# Nanobody variants against a Bacteroidota four-helix bundle

The target was a four-helix bundle protein from Bacteroidota.

Target sequence: MSCIFYTSQIKRAADSVVLNIAEGSTGQTKPVFKQFLGYSLRSAIEVVSCLFIAKKRDYLKQDQFSQLYSDYEILVKMITTLRNSLN

Starting nanobody, numbered sequentially rather than by an antibody scheme: EVQLVESGGGLVQPGGSLTLSCAASGFTISTYPVAWYRQAPGKKRELVAGIFPGDITFYMDSVKGRFTISRDNAKNSVYLQMNSLRAEDTAVYYCAALKITEGGSSYWGQGTLVTVSS

Predicted starting complex, target first:
């Protein structure tokens, strides 16, 4: 498997996080917005999984992995907090 | 060059107010999820509040009702209005713009110190 495959997969999953938040926020009801935030969370977890695989296969340097992993943990917490606020 | 700079920290008495700013240069901050974090002496960094593209905001329970996050696109900046400050709000406050597309890094500022003391 090539470095391009894992980079592409990470990009698609990361884009999905942003797109689901944007789509969920446009005139939707709270239950529908929560559903899109759920999709965003699954996409973020997919990114984290890809980061571990990419690091194990030496496609990411330790510094890149650590920074991206930390960023996505933060993002997951942000999305979860927002989702919970929409009761 | 890309830069994110916090300002507005200082010394304030309990019950007081401060406005922190997070100014971006080299990129358009309104297209990023932006989070405010704080780190108190001897403690781990903790999330405070955030704003997503489209002005969707959230707050951690410890600051809800006291802090307000906002964005000024003309100044390419995000603000944290802090009211009813308490001693436990004493910390270095950081803003971060999270780059969640292709590999690379998010942007973090250097931090601005807020001290709440009588």
């Amino acid at each position: 498997m090539s470095c391009i495959f894992y980079t592409s997969q990470i990009k698609r999953a990361a884009d999905s996080v942003v797109l689901n938040i944007a789509e969920g926020s446009t005139g939707q009801t709270k239950p529908v917005f929560k559903q899109f935030l759920g999709y965003s969370l699954r996409s973020a977890i997919e990114v984290v999984s890809c980061l571990f695989i990419a690091k194990k296969r030496d496609y990411l340097k330790q510094d890149q992995f650590s920074q991206l992993y930390s960023d996505y943990e933060i993002l997951v917490k942000m999305i979860t907090t927002l989702r919970n606020s929409l009761n | 060059e890309v830069q994110l700079v916090e300002s507005g920290g200082g010394l304030v008495q309990p019950g007081g107010s401060l406005t922190l700013s997070c100014a971006a240069s080299g990129f358009t901050i309104s297209t990023y999820p932006v989070a405010w974090y704080r780190q108190a002496p001897g403690k781990k960094r903790e999330l405070v509040a955030g704003i997503f593209p489209g002005d969707i905001t959230f707050y951690m329970d410890s600051v809800k009702g006291r802090f307000t996050i906002s964005r000024d696109n003309a100044k390419n900046s995000v603000y944290l209005q802090m009211n009813s400050l308490r001693a436990e709000d004493t910390a270095v406050y950081y803003c971060a713009a999270l780059k969640i597309t292709e590999g690379g890094s998010s942007y973090w500022g250097q931090g601005t110190l807020v001290t709440v003391s009588s």

Every structure and every effect on binding described here came from computation, not experiment.

## Design 1: Thr57Ile and Ala96Phe

The binder's Thr57, in CDR2, grazed target Leu82, while Ala96 in CDR3 had no steady partner. Together, the swaps were predicted to boost binding, and this became the working design. Ile57 remained peripheral, but Phe96 settled against target Ile74, and binder Leu98 moved from that residue to target Asp71. The ring probably covered greasy surface beyond alanine's reach, though this pair alone could not apportion credit.

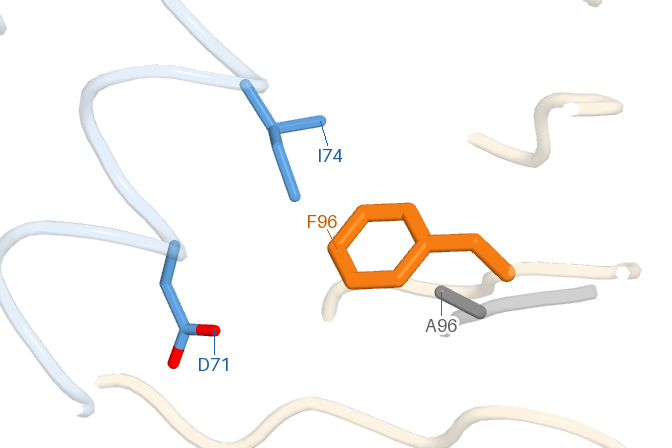
Ala96Phe beside target Asp71 and Ile74, with the old side chain gray, the new one orange and target residues blue. Only one of the repeated predictions is pictured each time, with dashes for its possible hydrogen bonds; a bond that most other predictions lack is treated as absent in the text.

## Design 2: Ile100Val and Ser106Asp

In CDR3, Ile100 lay against target Val18 and Leu75, and Ser106 hydrogen-bonded to target Gln67 and Asp71. In simulations, the variant was predicted to bind less favorably than the working design. Val100 met target Ala14, Asp71 and Tyr72 instead, and Asp106 sat close to the like-charged Asp71. Repulsion, the shorter side chain at 100, or both could have been responsible.

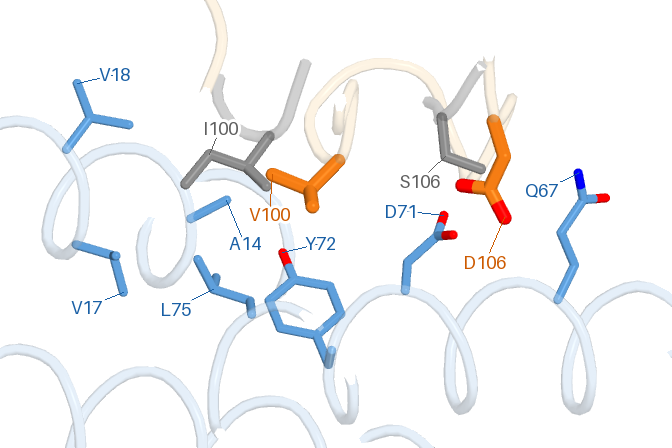
Ile100Val and Ser106Asp with target Ala14, Val18, Gln67, Asp71, Tyr72 and Leu75.

## Design 3: Ser106Leu

Here leucine replaced the binder serine that bonded to target Gln67 and Asp71. With this swap, the nanobody was expected to bind worse. Leu106 rested on target Asp71 and made a backbone hydrogen bond to it, but the pose shifted, separating binder Ala35, Phe52 and Phe58 from target Met78, Ile79 and Leu82, respectively. The new contacts apparently did not repay those losses.

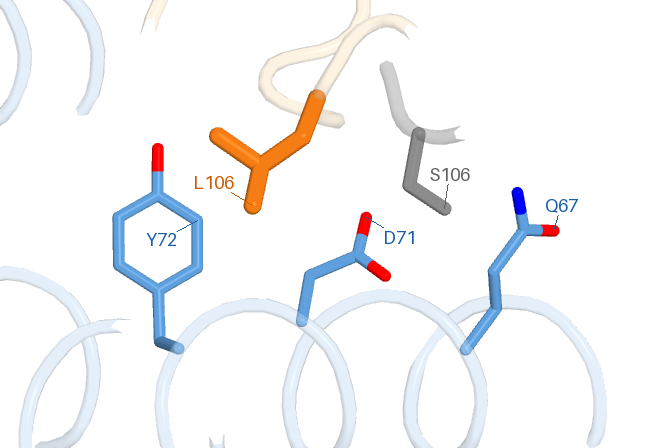
Ser106Leu near target Gln67, Asp71 and Tyr72.

## Design 4: Phe52Val and Phe58Trp

Both CDR2 phenylalanines covered target Met78 and Leu82, with Phe52 also reaching target Ile21 and Ile79, and Phe58 target Thr81. The swaps severely impaired predicted binding, and the nanobody could not be placed reliably. Valine may have left a cavity, or tryptophan may have crowded the helix.

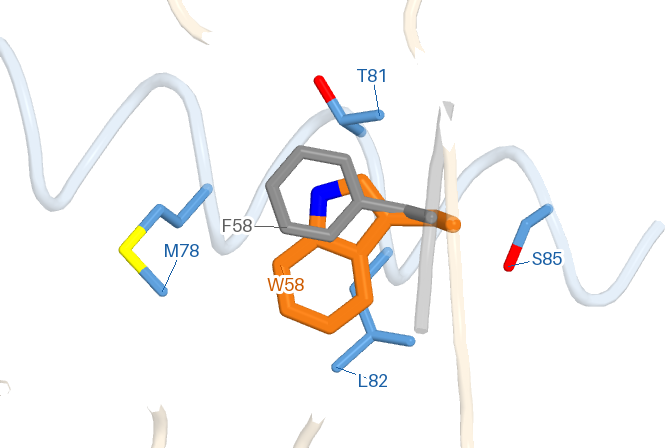
Phe58Trp with target Met78, Thr81, Leu82 and Ser85.

## Design 5: Val34Ile and Phe52Leu

Val34 in CDR1 only brushed target Met78, whereas binder Phe52 sat within the hydrophobic patch around it. The variant's modelled binding was far less favorable, with no trustworthy orientation. Branched leucine may have fitted that patch poorly despite being hydrophobic, but the extra bulk at 34 could also have mattered.

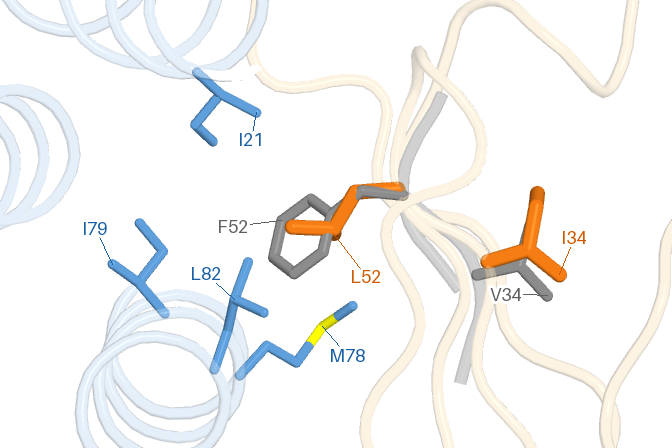
Phe52Leu and Val34Ile beside target Ile21, Met78, Ile79 and Leu82.

## Design 6: Ser105Thr

Ser105 in CDR3 made only glancing contact with target Asp71. With threonine there, the nanobody was expected to bind about equally well, and the working design kept serine. Thr105 was just as marginal, so its added methyl presumably found little to touch.

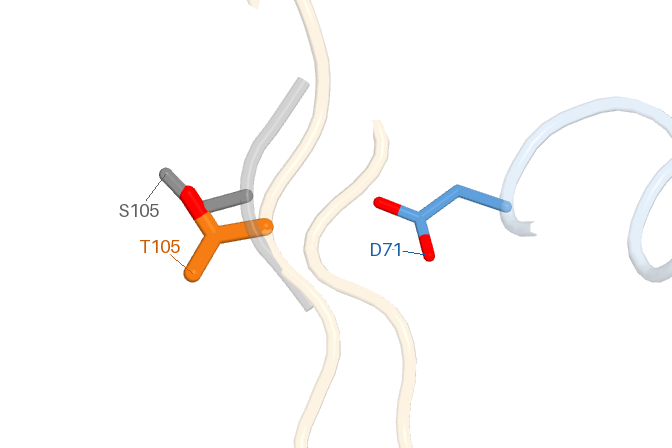
Ser105Thr next to target Asp71.

## Design 7: Ala35Met and Thr101Asp

Ala35 in CDR1 sat against target Met78, and Thr101 in CDR3 skimmed target Lys11 and Asp15. Introduced into the working design, the pair sharply weakened computed binding and left no dependable pose. Methionine may have lacked room, or the new aspartate may have been repelled by target Asp15.

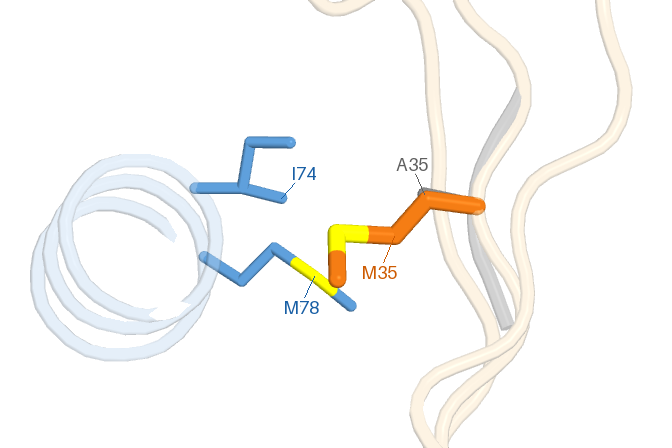
Ala35Met, laid onto the working design's pose, with target Ile74 and Met78.

## Design 8: Leu98Arg and Ile100Lys

Both CDR3 residues leaned on target Leu75, with Leu98 also meeting target Asp71 and Ile100 target Val18. In simulations, the variant was predicted to bind far less favorably, and its placement was uncertain. Burying charges against nonpolar surface probably cost more than the target's nearby acidic residues could return.

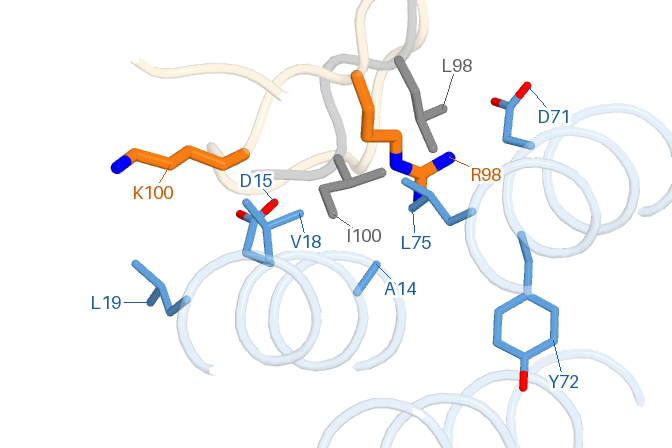
Leu98Arg and Ile100Lys among target Asp15, Val18, Asp71, Tyr72 and Leu75.

## Design 9: Phe52Asp and Thr101Tyr

Binder Phe52 covered target Ile21, Met78, Ile79 and Leu82, while Thr101 hardly reached target Lys11 and Asp15. With both swaps, the nanobody was predicted to bind much worse, and no convincing complex emerged. A carboxylate in that oily patch seemed the likelier cause, although the tyrosine was never tested alone.

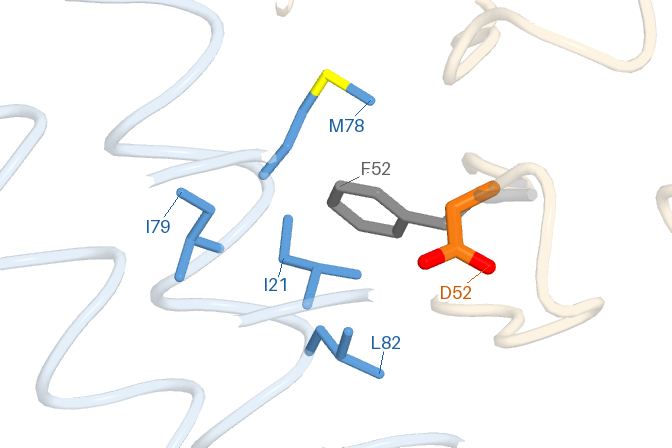
Phe52Asp, superimposed on the working design's pose, with target Ile21, Met78, Ile79 and Leu82.

## Design 10: Phe58His and Leu98His

Binder Phe58 lay across target Met78, Thr81 and Leu82, and Leu98 against target Asp71 and Leu75. The two histidines greatly impaired modelled binding, leaving the pose unresolved. A polar imidazole was plausibly a poor substitute at either or both of these largely nonpolar contacts.

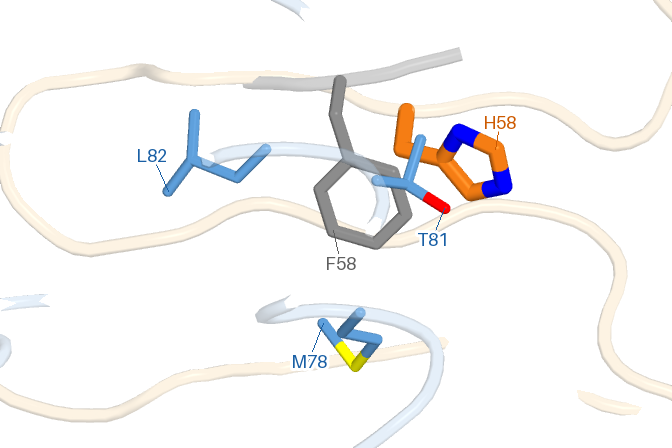
Phe58His beside target Met78, Thr81 and Leu82.

## Design 11: Gly103Trp

Gly103 in CDR3 merely grazed target Leu68. In simulations, the tryptophan variant was predicted to bind more favorably, and it became the working design. Trp103 reached target Thr7, binder Glu102 settled against target Ile10 and Lys11, and binder Thr101 gained a backbone hydrogen bond to target Tyr72. The indole seemed to extend the interface and help seat the neighboring loop residues.

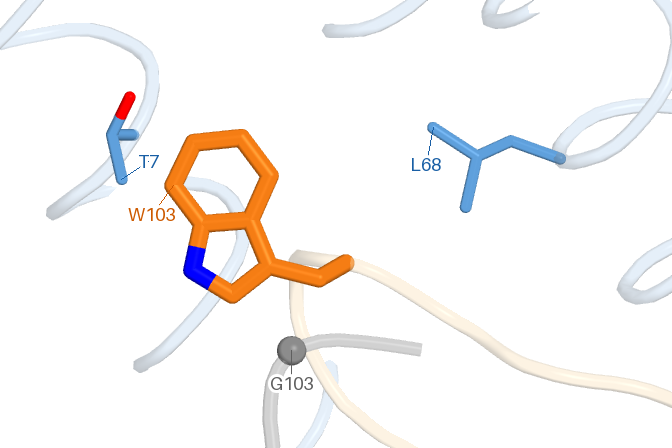
Gly103Trp with target Thr7 and Leu68.

## Design 12: Phe96Ala

This swap removed the binder ring resting on target Ile74. Without it, the nanobody was expected to bind worse. Ala96 had no lasting contact, and binder Leu98 returned to target Ile74, apparently without compensating. Because Ile57 stayed in place, the comparison supported a contribution from Phe96 itself.

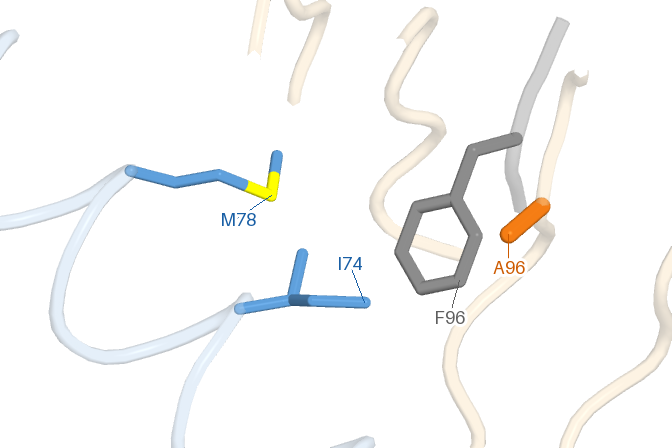
Phe96Ala near target Ile74 and Met78.

## Design 13: Gly104Asp

Gly104 in CDR3 lightly touched target Leu68 and Asp71. Swapped into the working design, aspartate impaired predicted binding. Asp104 only brushed target Leu68, and although Trp103 gained target Ile10 and Leu60, binder Thr101 lost its hydrogen bond and Glu102 its packing. A negative charge near target Asp71 may have pushed the loop out of position.

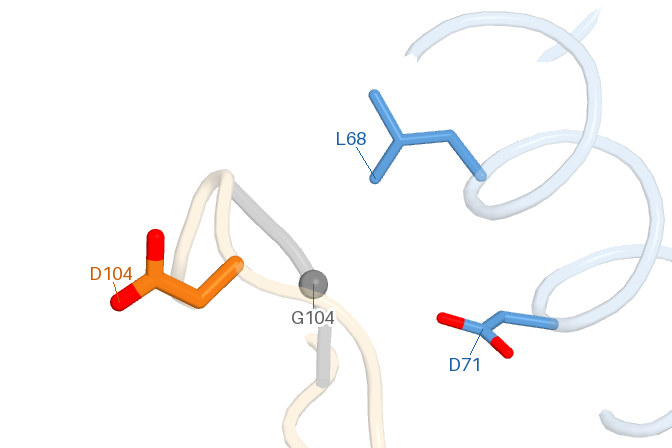
Gly104Asp beside target Leu68 and Asp71.

## Design 14: Ile100Met and Thr101Gln

Binder Ile100 now nestled among target Ala14, Val17, Val18 and Leu75, and Thr101 made its backbone bond to target Tyr72. The variant's modelled binding was less favorable than the working design's. Met100 kept isoleucine's partners and added Tyr72, but Gln101 lacked the hydrogen bond, and binder Glu102 came away from target Ile10 and Lys11. Those losses may have outweighed the gain, with either swap a possible cause.

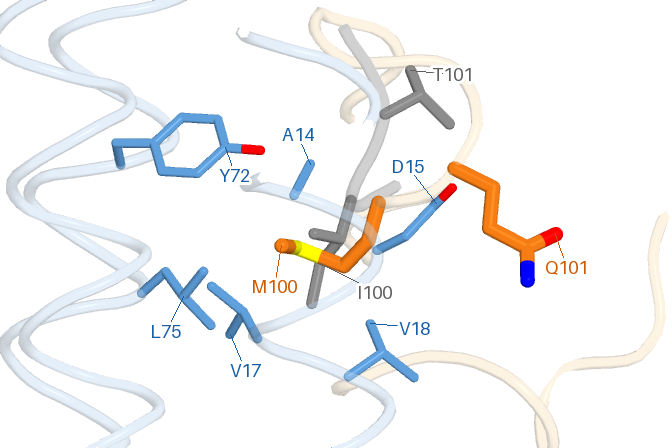
Ile100Met and Thr101Gln with target Ala14, Asp15, Val17, Val18, Tyr72 and Leu75.

## Design 15: Phe52Tyr and Phe58Tyr

Each of the binder rings over target Met78 and Leu82 received a hydroxyl. With both added, the nanobody was predicted to bind far worse, and no reliable arrangement was found. At least one site probably lacked the room or the hydrogen-bond partner that a buried hydroxyl needs.

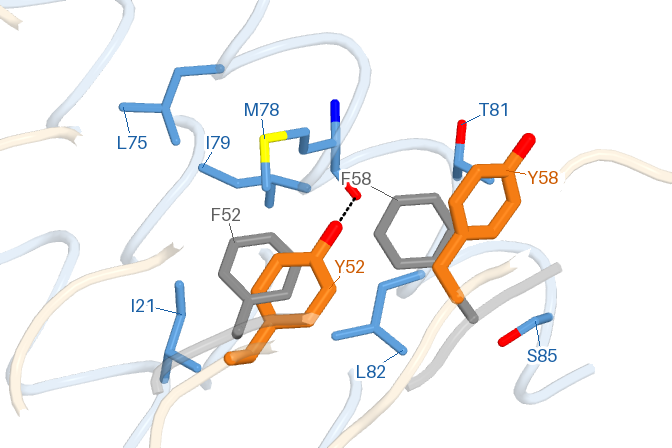
Phe52Tyr and Phe58Tyr among target Ile21, Met78, Ile79, Thr81 and Leu82.

## Design 16: Glu102Gly and Gly104Ser

Binder Glu102 lay along target Ile10 and Lys11, while Gly104 skimmed target Leu68 and Asp71. The swaps left computed binding essentially unaltered and were not kept. Gly102 made only faint contacts and Thr101 lost its hydrogen bond, but Ser104 bonded to target Asp71, and Trp103 gained target Ile10, Leu60 and Leu68. The gains and losses seemed to cancel.

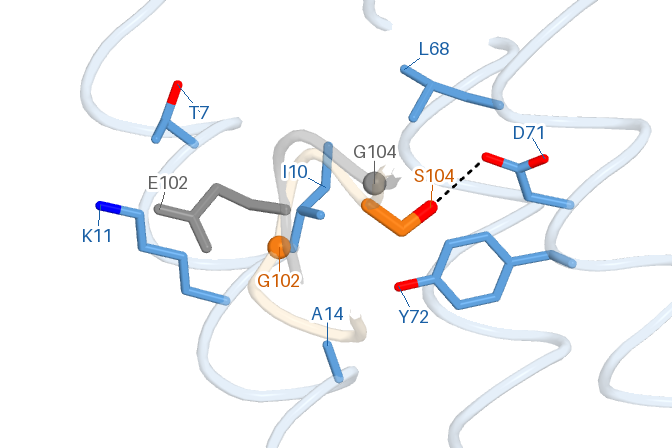
Glu102Gly and Gly104Ser with target Ile10, Lys11, Leu68, Asp71 and Tyr72.

## Design 17: Ile100Leu

This swap moved the branch point of the binder side chain touching target Ala14, Val17, Val18 and Leu75. In simulations, the variant was predicted to bind less favorably than the working design. Leu100 met only target Tyr72 and Leu75, and binder Thr101 lost its hydrogen bond. Isoleucine's shape appeared better suited to bridging the two helices.

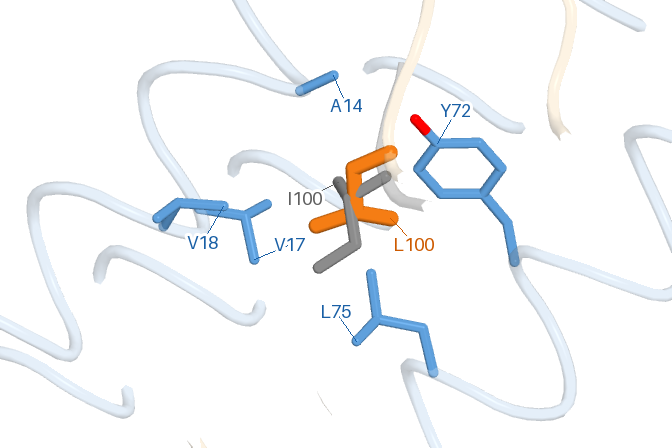
Ile100Leu among target Ala14, Val17, Val18, Tyr72 and Leu75.

## Design 18: Phe52Met and Ser106Trp

Binder Phe52 covered target Ile21, Met78, Ile79 and Leu82, and Ser106 bonded to target Gln67 and Asp71. With both swaps, the nanobody was expected to bind better, and this became the working design.

The pose shifted. Met52 touched target Ile21, Ser25, Met78 and Leu82, while Trp106 spread over target Asp71, Tyr72 and Leu75. Framework Arg45 gained hydrogen bonds to target Ser70, although binder Ala35 and Tyr37 left target Met78 and Ile74. Flexible, unbranched methionine may have adapted to the patch, and the indole may have buried enough surface to replace serine's bonds where leucine had not. Neither swap was tested alone.

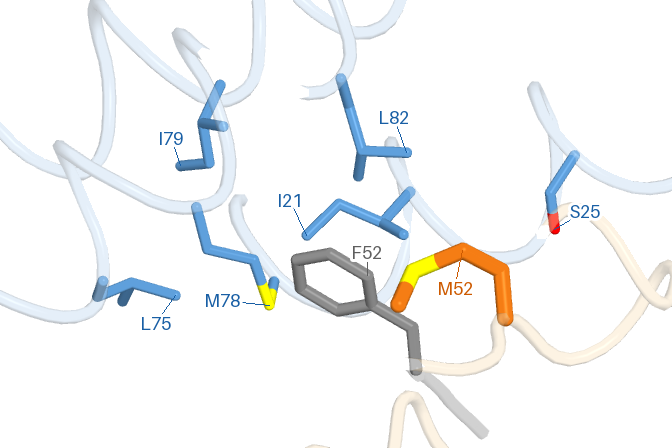
Phe52Met with target Ile21, Ser25, Met78, Ile79 and Leu82.

## What this target wants from a binder

Design 18 ranked highest overall, with predicted binding far better than the start's and a confidently modelled interface. It carried Phe52Met, Thr57Ile, Ala96Phe, Gly103Trp and Ser106Trp.

Final sequence: EVQLVESGGGLVQPGGSLTLSCAASGFTISTYPVAWYRQAPGKKRELVAGIMPGDIIFYMDSVKGRFTISRDNAKNSVYLQMNSLRAEDTAVYYCFALKITEWGSWYWGQGTLVTVSS

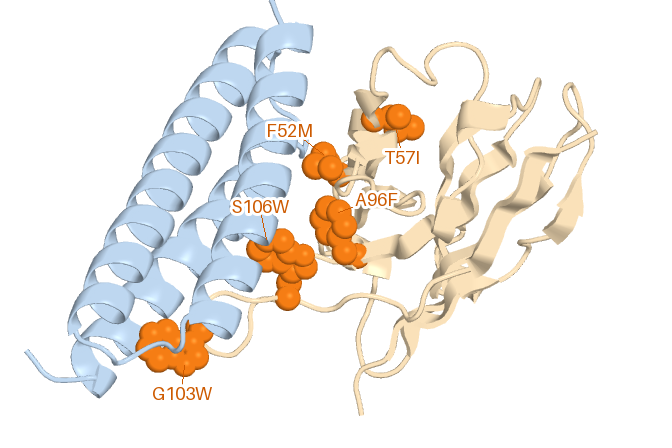
The whole final complex, with the target pale blue, the binder pale orange and side chains differing from the start as orange spheres.

The predictions favored closely fitted hydrophobic side chains along the target's helices. In CDR2, that meant Phe58 over target Met78, Thr81 and Leu82, and at 52 either phenylalanine or, paired with Trp106, methionine. In CDR3, it meant Phe96 on target Ile74, Leu98 on target Leu75, Ile100 against target Ala14 and Val18, and Trp103 reaching the patch around target Thr7, Ile10 and Leu60. Single swaps supported the choices at 96, 100 and 103 most directly. Polar contacts supplemented this packing, including a final salt bridge from binder Arg45 to target Asp71.

The predictions disfavored aspartate at binder positions 104 and 106, near target Asp71, and leucine at 100 or 106. On the evidence of paired swaps only, they also argued against polar or charged residues at 52, 58, 98 and 100, branched aliphatic residues at 52, and extra bulk at 35 or 58.